# Fitting a nanobody to a Nocardia DUF3558 protein

How does a binder hold on to a surface where acidic side chains lie among aromatic and aliphatic ones, with basic loops alongside? Burying a charge costs it its water, while nonpolar groups gain from being covered. This site on a DUF3558 domain-containing protein from Nocardia poses both problems. All structures and effects on binding here are computed by a model, not measured.

Target sequence: MPDDVITKIGFDPSTRKRGSDMIAEYSFLTCDFWNSNDETLQLDSGNISLDEDKQKYAGKFQSLSINGRDAIQVPQKTEADECAIDMRTKSGYFGVDIIVHTQGQLAGLKPCDHIVEAATALEPTIGKDN

Starting nanobody: QVQLVETGGGSVQAGDSLTLSCAASERLSRINVVGWYRQVPGKEREPVAALRIRRDITNYADSVEGRFTISRDNAKNTMYLRMSSLKPEDTAVYYCAADVYPSLEGGYDYWGQGTQVTVSS

Co-folded model of the target and the binder:
């Protein structure tokens, strides 16, 4: 993931951390980034199709397009804490999550305010034919 | 600091069911991944199941798939491992583990002290 894209969407590339790959056969390929506003950007890539993702959230997701790519906004479990967009790929989906932790919440940050902007900036890194 | 406490272990017979609980000192929304591991004396700790909290995506070791189910109750800050069709080979100490935000590098950040499961023929 290019550092300049991470910086552009408001996160610190030097805080890059791989998520846990707990069961290798169905790996969660994740990268986490943090910023001084006490937010986490989580990027997910895996084998679970966007169609399976839609079935999981049937009737509760919002459809959208990111640079012409089919995507959904995942329903929030808590409105103050998190916001997520999942974009279709050939092998599954590419997920973009923003999580606002305690200090960010106290500072009035809203996780959905910039989620479309972040997904839009990240979409080109998926690859045109993916 | 996150504290994890496993309960629900015990002795059962082959074919029985048993549910393990893992109570967390943090709200589950601050937890990224919860895992269950098990360890037979003299062997390395092995993964059993994992739950990615935000997506409710589960993964299982081949040896338990179809028999074990990982789940959660956000109101109780508790994770569960429901074990069905238990076999003597499932005998082990079972550990709950958590990866939390913002996480430390590599693996799970916190581990419980374990609960014994013994399955007799």
């Amino acid at each position: 993931m290019p550092d300049d894209v991470i910086t552009k969407i408001g996160f610190d590339p030097s805080t890059r951390k791989r998520g846990s790959d707990m069961i290798a056969e169905y790996s969660f390929l994740t990268c986490d980034f943090w910023n001084s506003n006490d937010e986490t950007l989580q990027l997910d890539s895996g084998n679970i199709s966007l169609d399976e993702d839609k079935q999981k959230y049937a009737g509760k997701f919002q459809s959208l397009s990111i640079n012409g790519r089919d995507a959904i906004q995942v329903p929030q479990k808590t409105e103050a804490d998190e916001c997520a967009i999942d974009m279709r790929t050939k092998s599954g989906y590419f997920g973009v999550d923003i999580i606002v932790h305690t200090q960010g919440q106290l500072a009035g940050l809203k996780p959905c305010d910039h989620i479309v902007e972040a997904a839009t900036a990240l979409e080109p890194t998926i690859g045109k034919d993916n | 600091q996150v504290q994890l406490v496993e309960t629900g272990g015990g002795s059962v017979q082959a074919g029985d069911s048993l549910t393990l609980s893992c109570a967390a000192s943090e709200r589950l929304s601050r937890i990224n991944v919860v895992g269950w591991y098990r360890q037979v004396p003299g062997k390395e700790r092995e993964p059993v199941a994992a739950l990615r909290i935000r997506r409710d995506i589960t993964n299982y070791a081949d040896s338990v798939e179809g028999r074990f189910t990982i789940s959660r109750d956000n109101a109780k800050n508790t994770m569960y491992l429901r074990m069905s069709s238990l076999k003597p080979e499932d005998t082990a100490v079972y550990y709950c583990a958590a990866d939390v935000y913002p996480s430390l590098e590599g693996g799970y950040d916190y581990w419980g002290q374990g609960t014994q499961v013994t399955v007799s023929s």

Numbering runs sequentially along each chain, not by an antibody scheme. Mutations are always in the binder, and each round is compared with the parent, the best design so far.

## CDR3 and the edge of the site

Round 1. Binder P102 grazes target W34, and binder Y108 grazes target S20 and M22. What do P102E and Y108F do together?

Prediction: Binding is much stronger, and both mutations are kept. E102 packs against target W34, despite the like charge of target D38, and F108 meets target M22 and I23. The pose shifts, and binder R54 gains a salt bridge to target D81. Closer packing may help, but neither mutation can be credited alone.

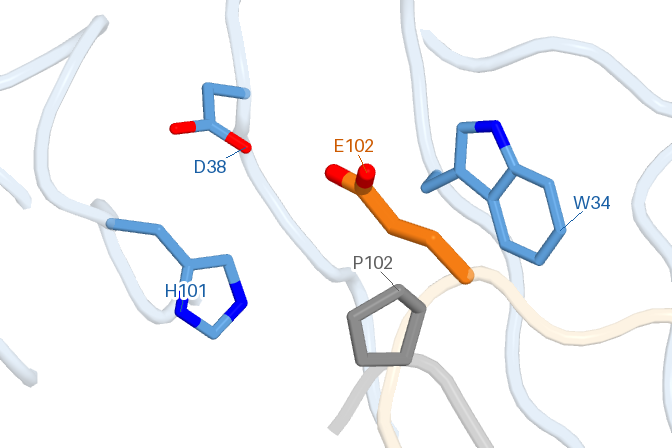
P102E near target W34, D38 and H101, with the old side chain gray, the new one orange and target residues blue. Here and below, any dashes link polar atoms that lie close in one sampled model; the text counts only contacts that most of the models share.

Round 2. Binder E105 only brushes target K17, as binder G106 does target D21. What follows from E105G with G106D?

Prediction: The pair ranks higher and joins the parent. The G105 backbone hydrogen-bonds to target K17, as does binder S103, while D106 finds no steady partner. Glycine's flexibility may let the loop settle against the lysine.

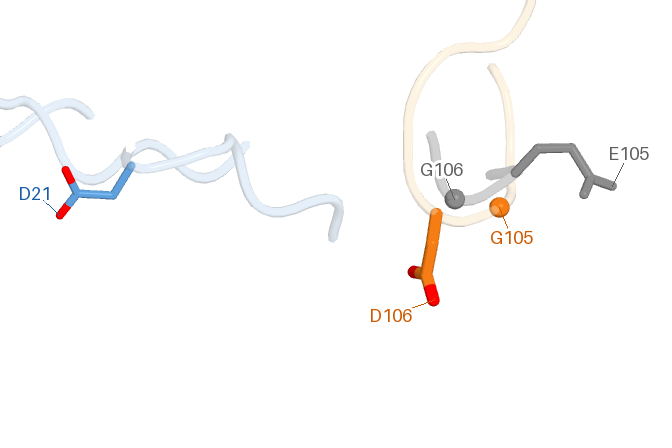
E105G and G106D, with target D21.

## The charged contacts of CDR2 and CDR3

Round 3. Binder R52 forms salt bridges with target D32 and D44, and binder R55 with target D44, D86 and D97. How does the design respond to R52K with R55S?

Prediction: It ranks far lower, and the parent stays. No reliable pose emerges. Lysine keeps the charge but lacks arginine's broad hydrogen-bonding head, and serine has neither charge nor reach, so either could be responsible.

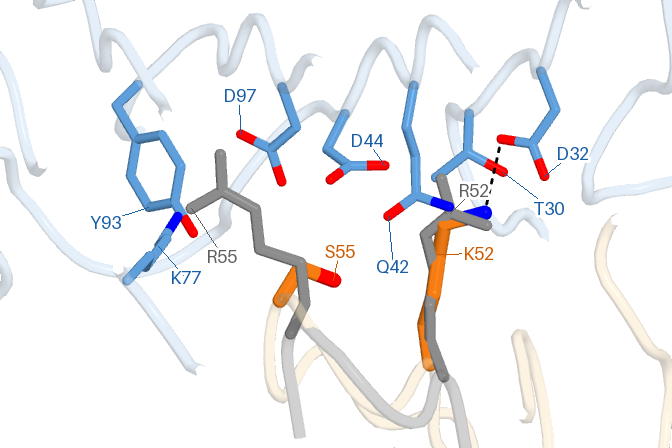
R52K and R55S, with target residues including D32, D44 and D97.

Round 4. Binder D99 and D109 both pair with target K17, and D99 also lies near the like-charged target D32. What happens with D99W and D109Y?

Prediction: Binding is far weaker, so both are dropped. The model cannot place the binder with confidence. Losing the lysine's acidic partners is a plausible cause, as is crowding by the rings.

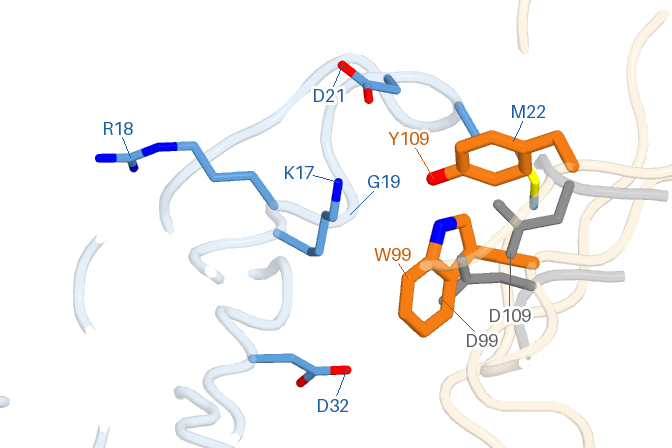
D99W and D109Y, with target residues including K17, R18 and D32.

Round 5. Besides its salt bridges, binder R52 packs against target T30, Q42 and D44. Binder Y101 rests on target T40, I99 and H101. Where do R52H and Y101F leave the design?

Prediction: It falls far below the parent and is set aside. F101 keeps the tyrosine's packing, whereas H52 touches target F28 and makes no salt bridges. This points to the shorter, mostly neutral histidine, though the missing hydroxyl may also matter.

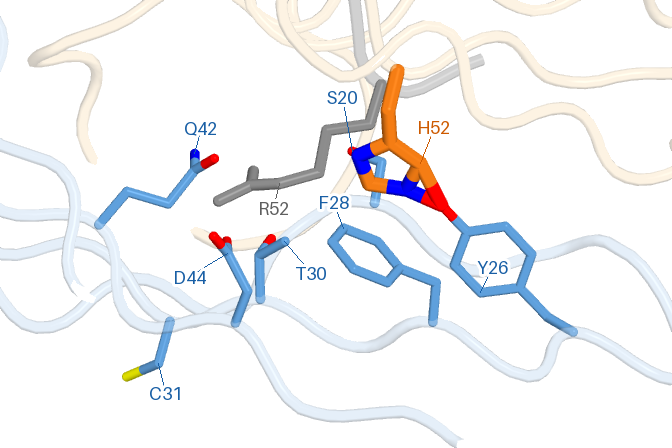
R52H, with target residues including F28, T30, Q42 and D44.

Round 6. Binder R55 sits among the target's aspartates, and binder Y101 covers the patch around target I99. What is the effect of R55K with Y101N?

Prediction: Binding weakens sharply, and the parent is retained. No pose is dependable enough to read. Lysine may span the acids less well than arginine, and asparagine gives up an aromatic face.

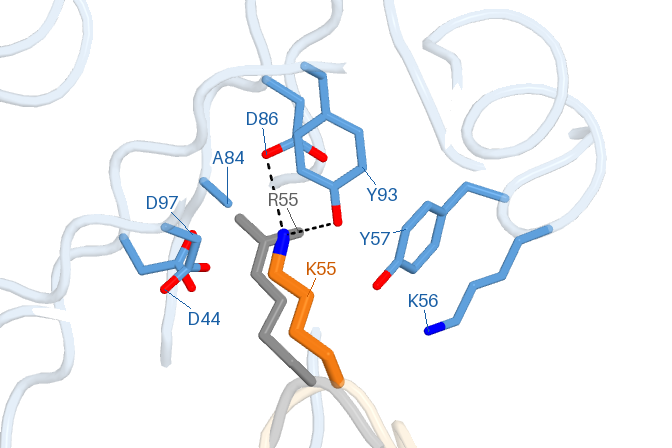
R55K, with target residues including D44, D86, Y93 and D97.

## Around the main contacts

Round 7. Binder D56 has no steady contact with the target in this parent. What does D56G do?

Prediction: The design ranks lower and is not kept. G56 makes no lasting contact either, but binder R52 loses its salt bridge to target D32. The effect seems indirect, perhaps through a looser CDR2.

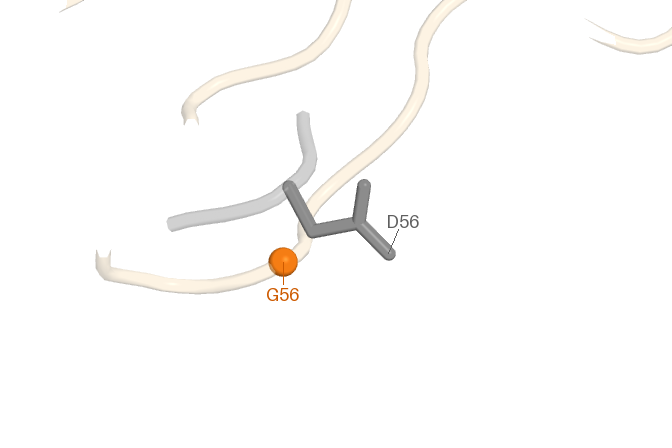
D56G, with no target residue close enough to be drawn.

Round 8. Binder E102 packs against target W34 and D38, sharing the latter's charge. How does E102L compare?

Prediction: Binding is weaker, so glutamate stays. L102 packs against target W34 and H101, and the like-charge pairing is gone. These contacts look favorable and do not explain the result.

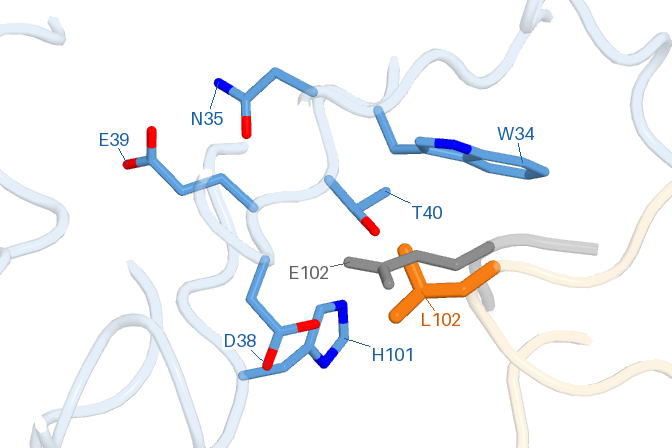
E102L, with target residues including W34, D38 and H101.

Round 9. Binder R52 reaches target D32 and D44, while binder G107 lightly touches target K17. What comes of R52T with G107A?

Prediction: The pair ranks far lower and is discarded. The binder's placement becomes uncertain. Threonine probably cannot fill arginine's space, and alanine may also restrict the CDR3 backbone.

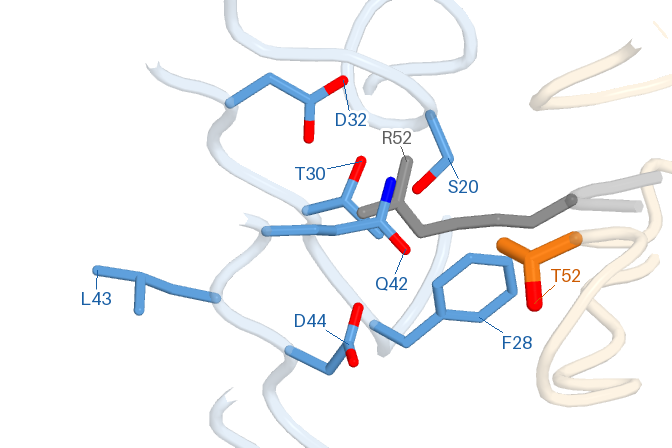
R52T, with target residues including T30, D32, Q42 and D44.

Round 10. Binder V33, in CDR1, makes no consistent contact with the target. What does V33A change?

Prediction: Binding is stronger, and this design becomes the parent. A33 has no steady contact either. Binder R52, however, gives up its salt bridge to target D32, packs against target M22 and hydrogen-bonds to the backbone of target F28. The smaller residue may give the arginine room to settle differently.

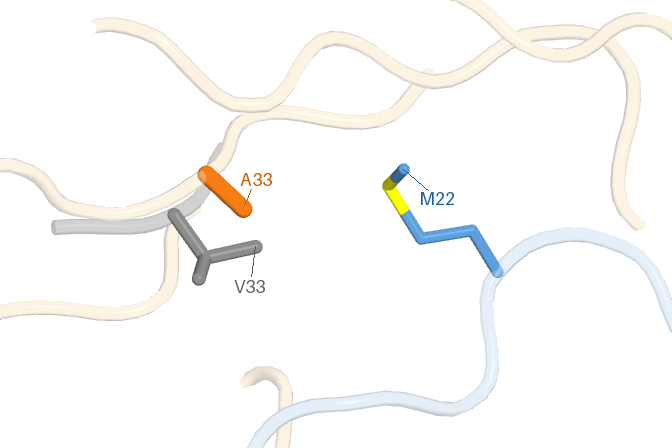
V33A, with target M22.

## The acidic cluster and the tryptophan

Round 11. Binder R55 now contacts target Y93 as well as the aspartates, and binder D99 pairs with target K17. What do R55M and D99S do?

Prediction: The design ranks far lower, leaving the parent in place. The model finds no trustworthy arrangement. Neither replacement can form a salt bridge, which probably matters, but their effects cannot be separated.

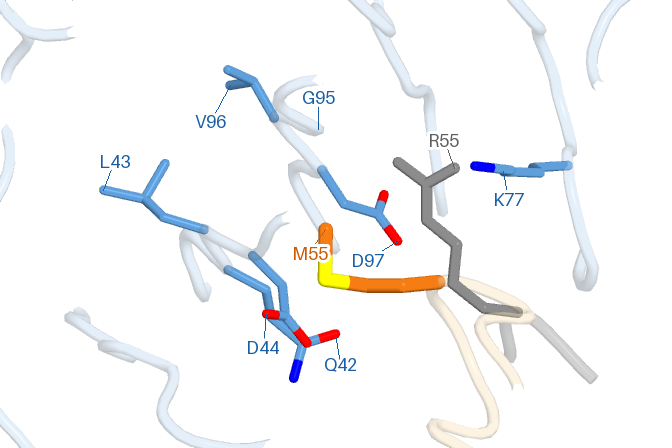
R55M, with target residues including D44, K77 and D97.

Round 12. Binder E102 lies against target W34, and binder F108 now against target S20. How do E102G and F108Y fare?

Prediction: Binding is much weaker, and neither is carried forward. G102 scarcely reaches the tryptophan, Y108 still meets the serine, and binder D106 loses a salt bridge to target R18. Uncovering the tryptophan may contribute, though the added hydroxyl cannot be ruled out.

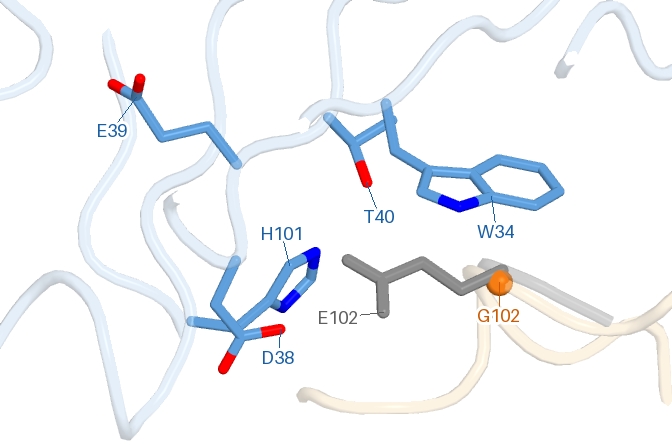
E102G, with target residues including W34, D38 and H101.

## The flanks of CDR2 and CDR3

Round 13. Binder I57 packs against target F28 and I48. What difference does I57Y make?

Prediction: The ranking is about the same, so isoleucine stays. Y57 keeps that packing and adds a hydrogen bond to target Y93, while binder R52 trades its contacts with target M22 and the F28 backbone for salt bridges. Gains and losses may cancel.

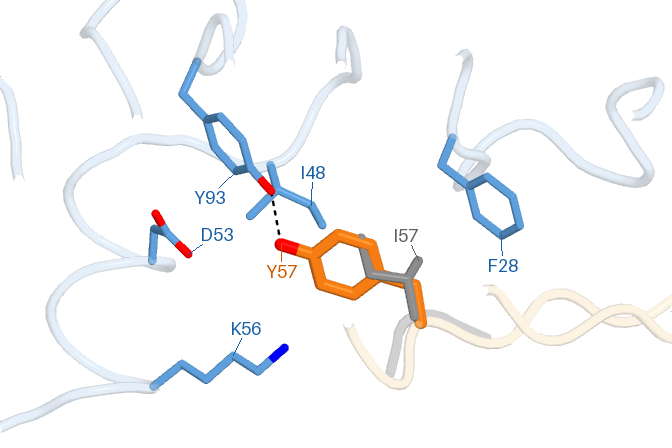
I57Y, with target residues including F28, I48 and Y93.

Round 14. In the current parent, binder D56 just brushes target K56. What does D56G do here?

Prediction: Binding is essentially unchanged, and the parent stands. G56 has no stable partner. The same mutation ranked lower before V33A, so its cost may depend on the surrounding residues.

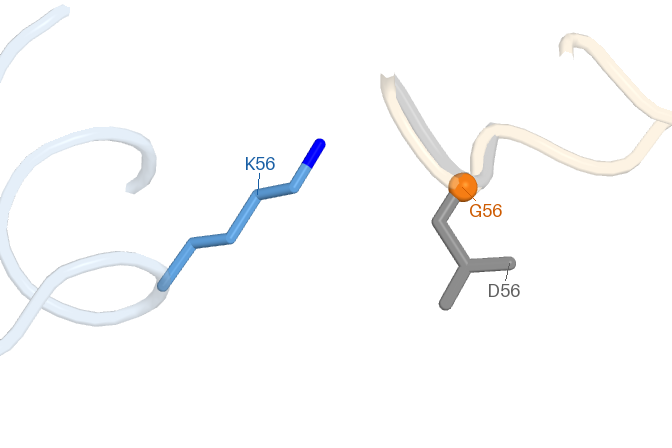
D56G, with target K56.

Round 15. Binder I53 has no steady target contact, and binder I57 sits on target F28 and I48. What about I53L with I57Y?

Prediction: The design ranks about level with the parent and is not adopted. L53 also lacks a steady contact, and Y57 again keeps the packing and bonds to target Y93. Both positions seem to tolerate these similarly hydrophobic residues.

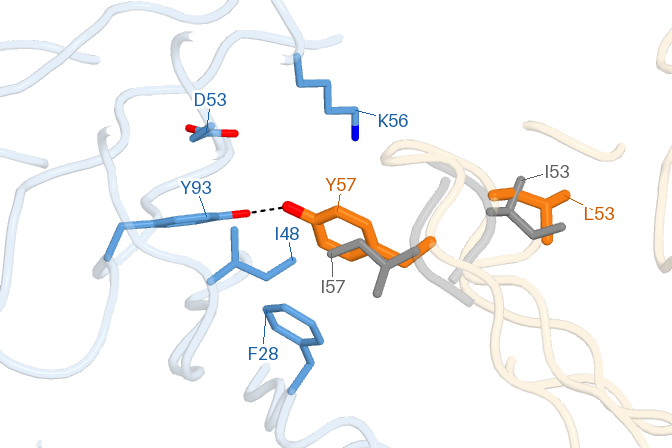
I53L and I57Y, with target residues including F28, I48 and Y93.

Round 16. Binder E102 still rests on target W34, close to target D38. What is the result of E102A?

Prediction: Binding weakens, and the mutation is dropped. A102 still packs against the tryptophan. As with leucine, removing the charge brings no benefit, and the contacts do not show why.

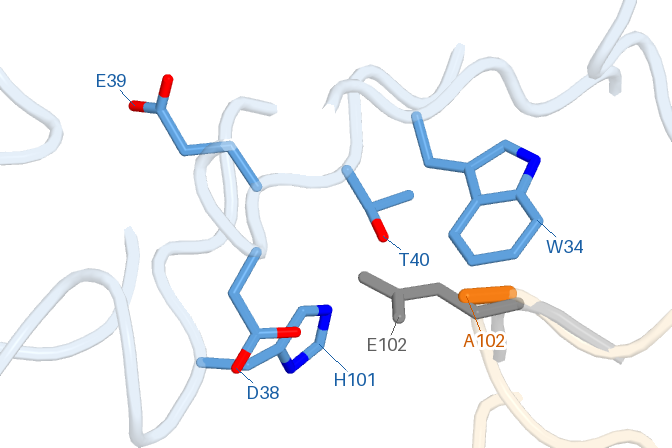
E102A, with target residues including W34, D38 and H101.

## What this target wants

The best design comes from round 10 and carries V33A, P102E, E105G, G106D and Y108F. It ranks far above the start, with a confidently predicted interface.

Final nanobody: QVQLVETGGGSVQAGDSLTLSCAASERLSRINAVGWYRQVPGKEREPVAALRIRRDITNYADSVEGRFTISRDNAKNTMYLRMSSLKPEDTAVYYCAADVYESLGDGFDYWGQGTQVTVSS

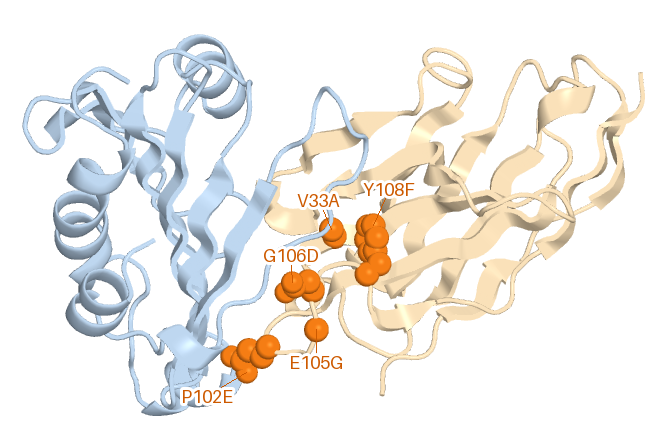
The final complex, with the target pale blue, the binder pale orange and side chains that differ from the start as orange spheres.

The predictions favor arginines in CDR2. Binder R55 pairs with target D44, D86 and D97, binder R54 with target D81 and E82, and binder R52 packs against target M22, F28 and T30. Every design replacing R52 or R55, even with lysine, ranks far lower, though each carries another mutation too. R54 is never varied.

In CDR3, they favor acids facing the target's basic loop, with binder D99 at target K17 and binder D106 at target R18. Glycines at binder positions 105 and 107 bond to that loop through their backbones. Binder Y101 covers target I99 and H101, and binder F108 meets target S20. Glutamate at binder position 102, against target W34, outranks leucine and alanine despite the neighboring acid.

Elsewhere, the predictions favor alanine over valine at binder position 33, and accept isoleucine or tyrosine at 57, against target F28 and I48. They argue against stripping out the central charged pairs, and against assuming that an extra hydrogen bond or a removed like charge will strengthen binding.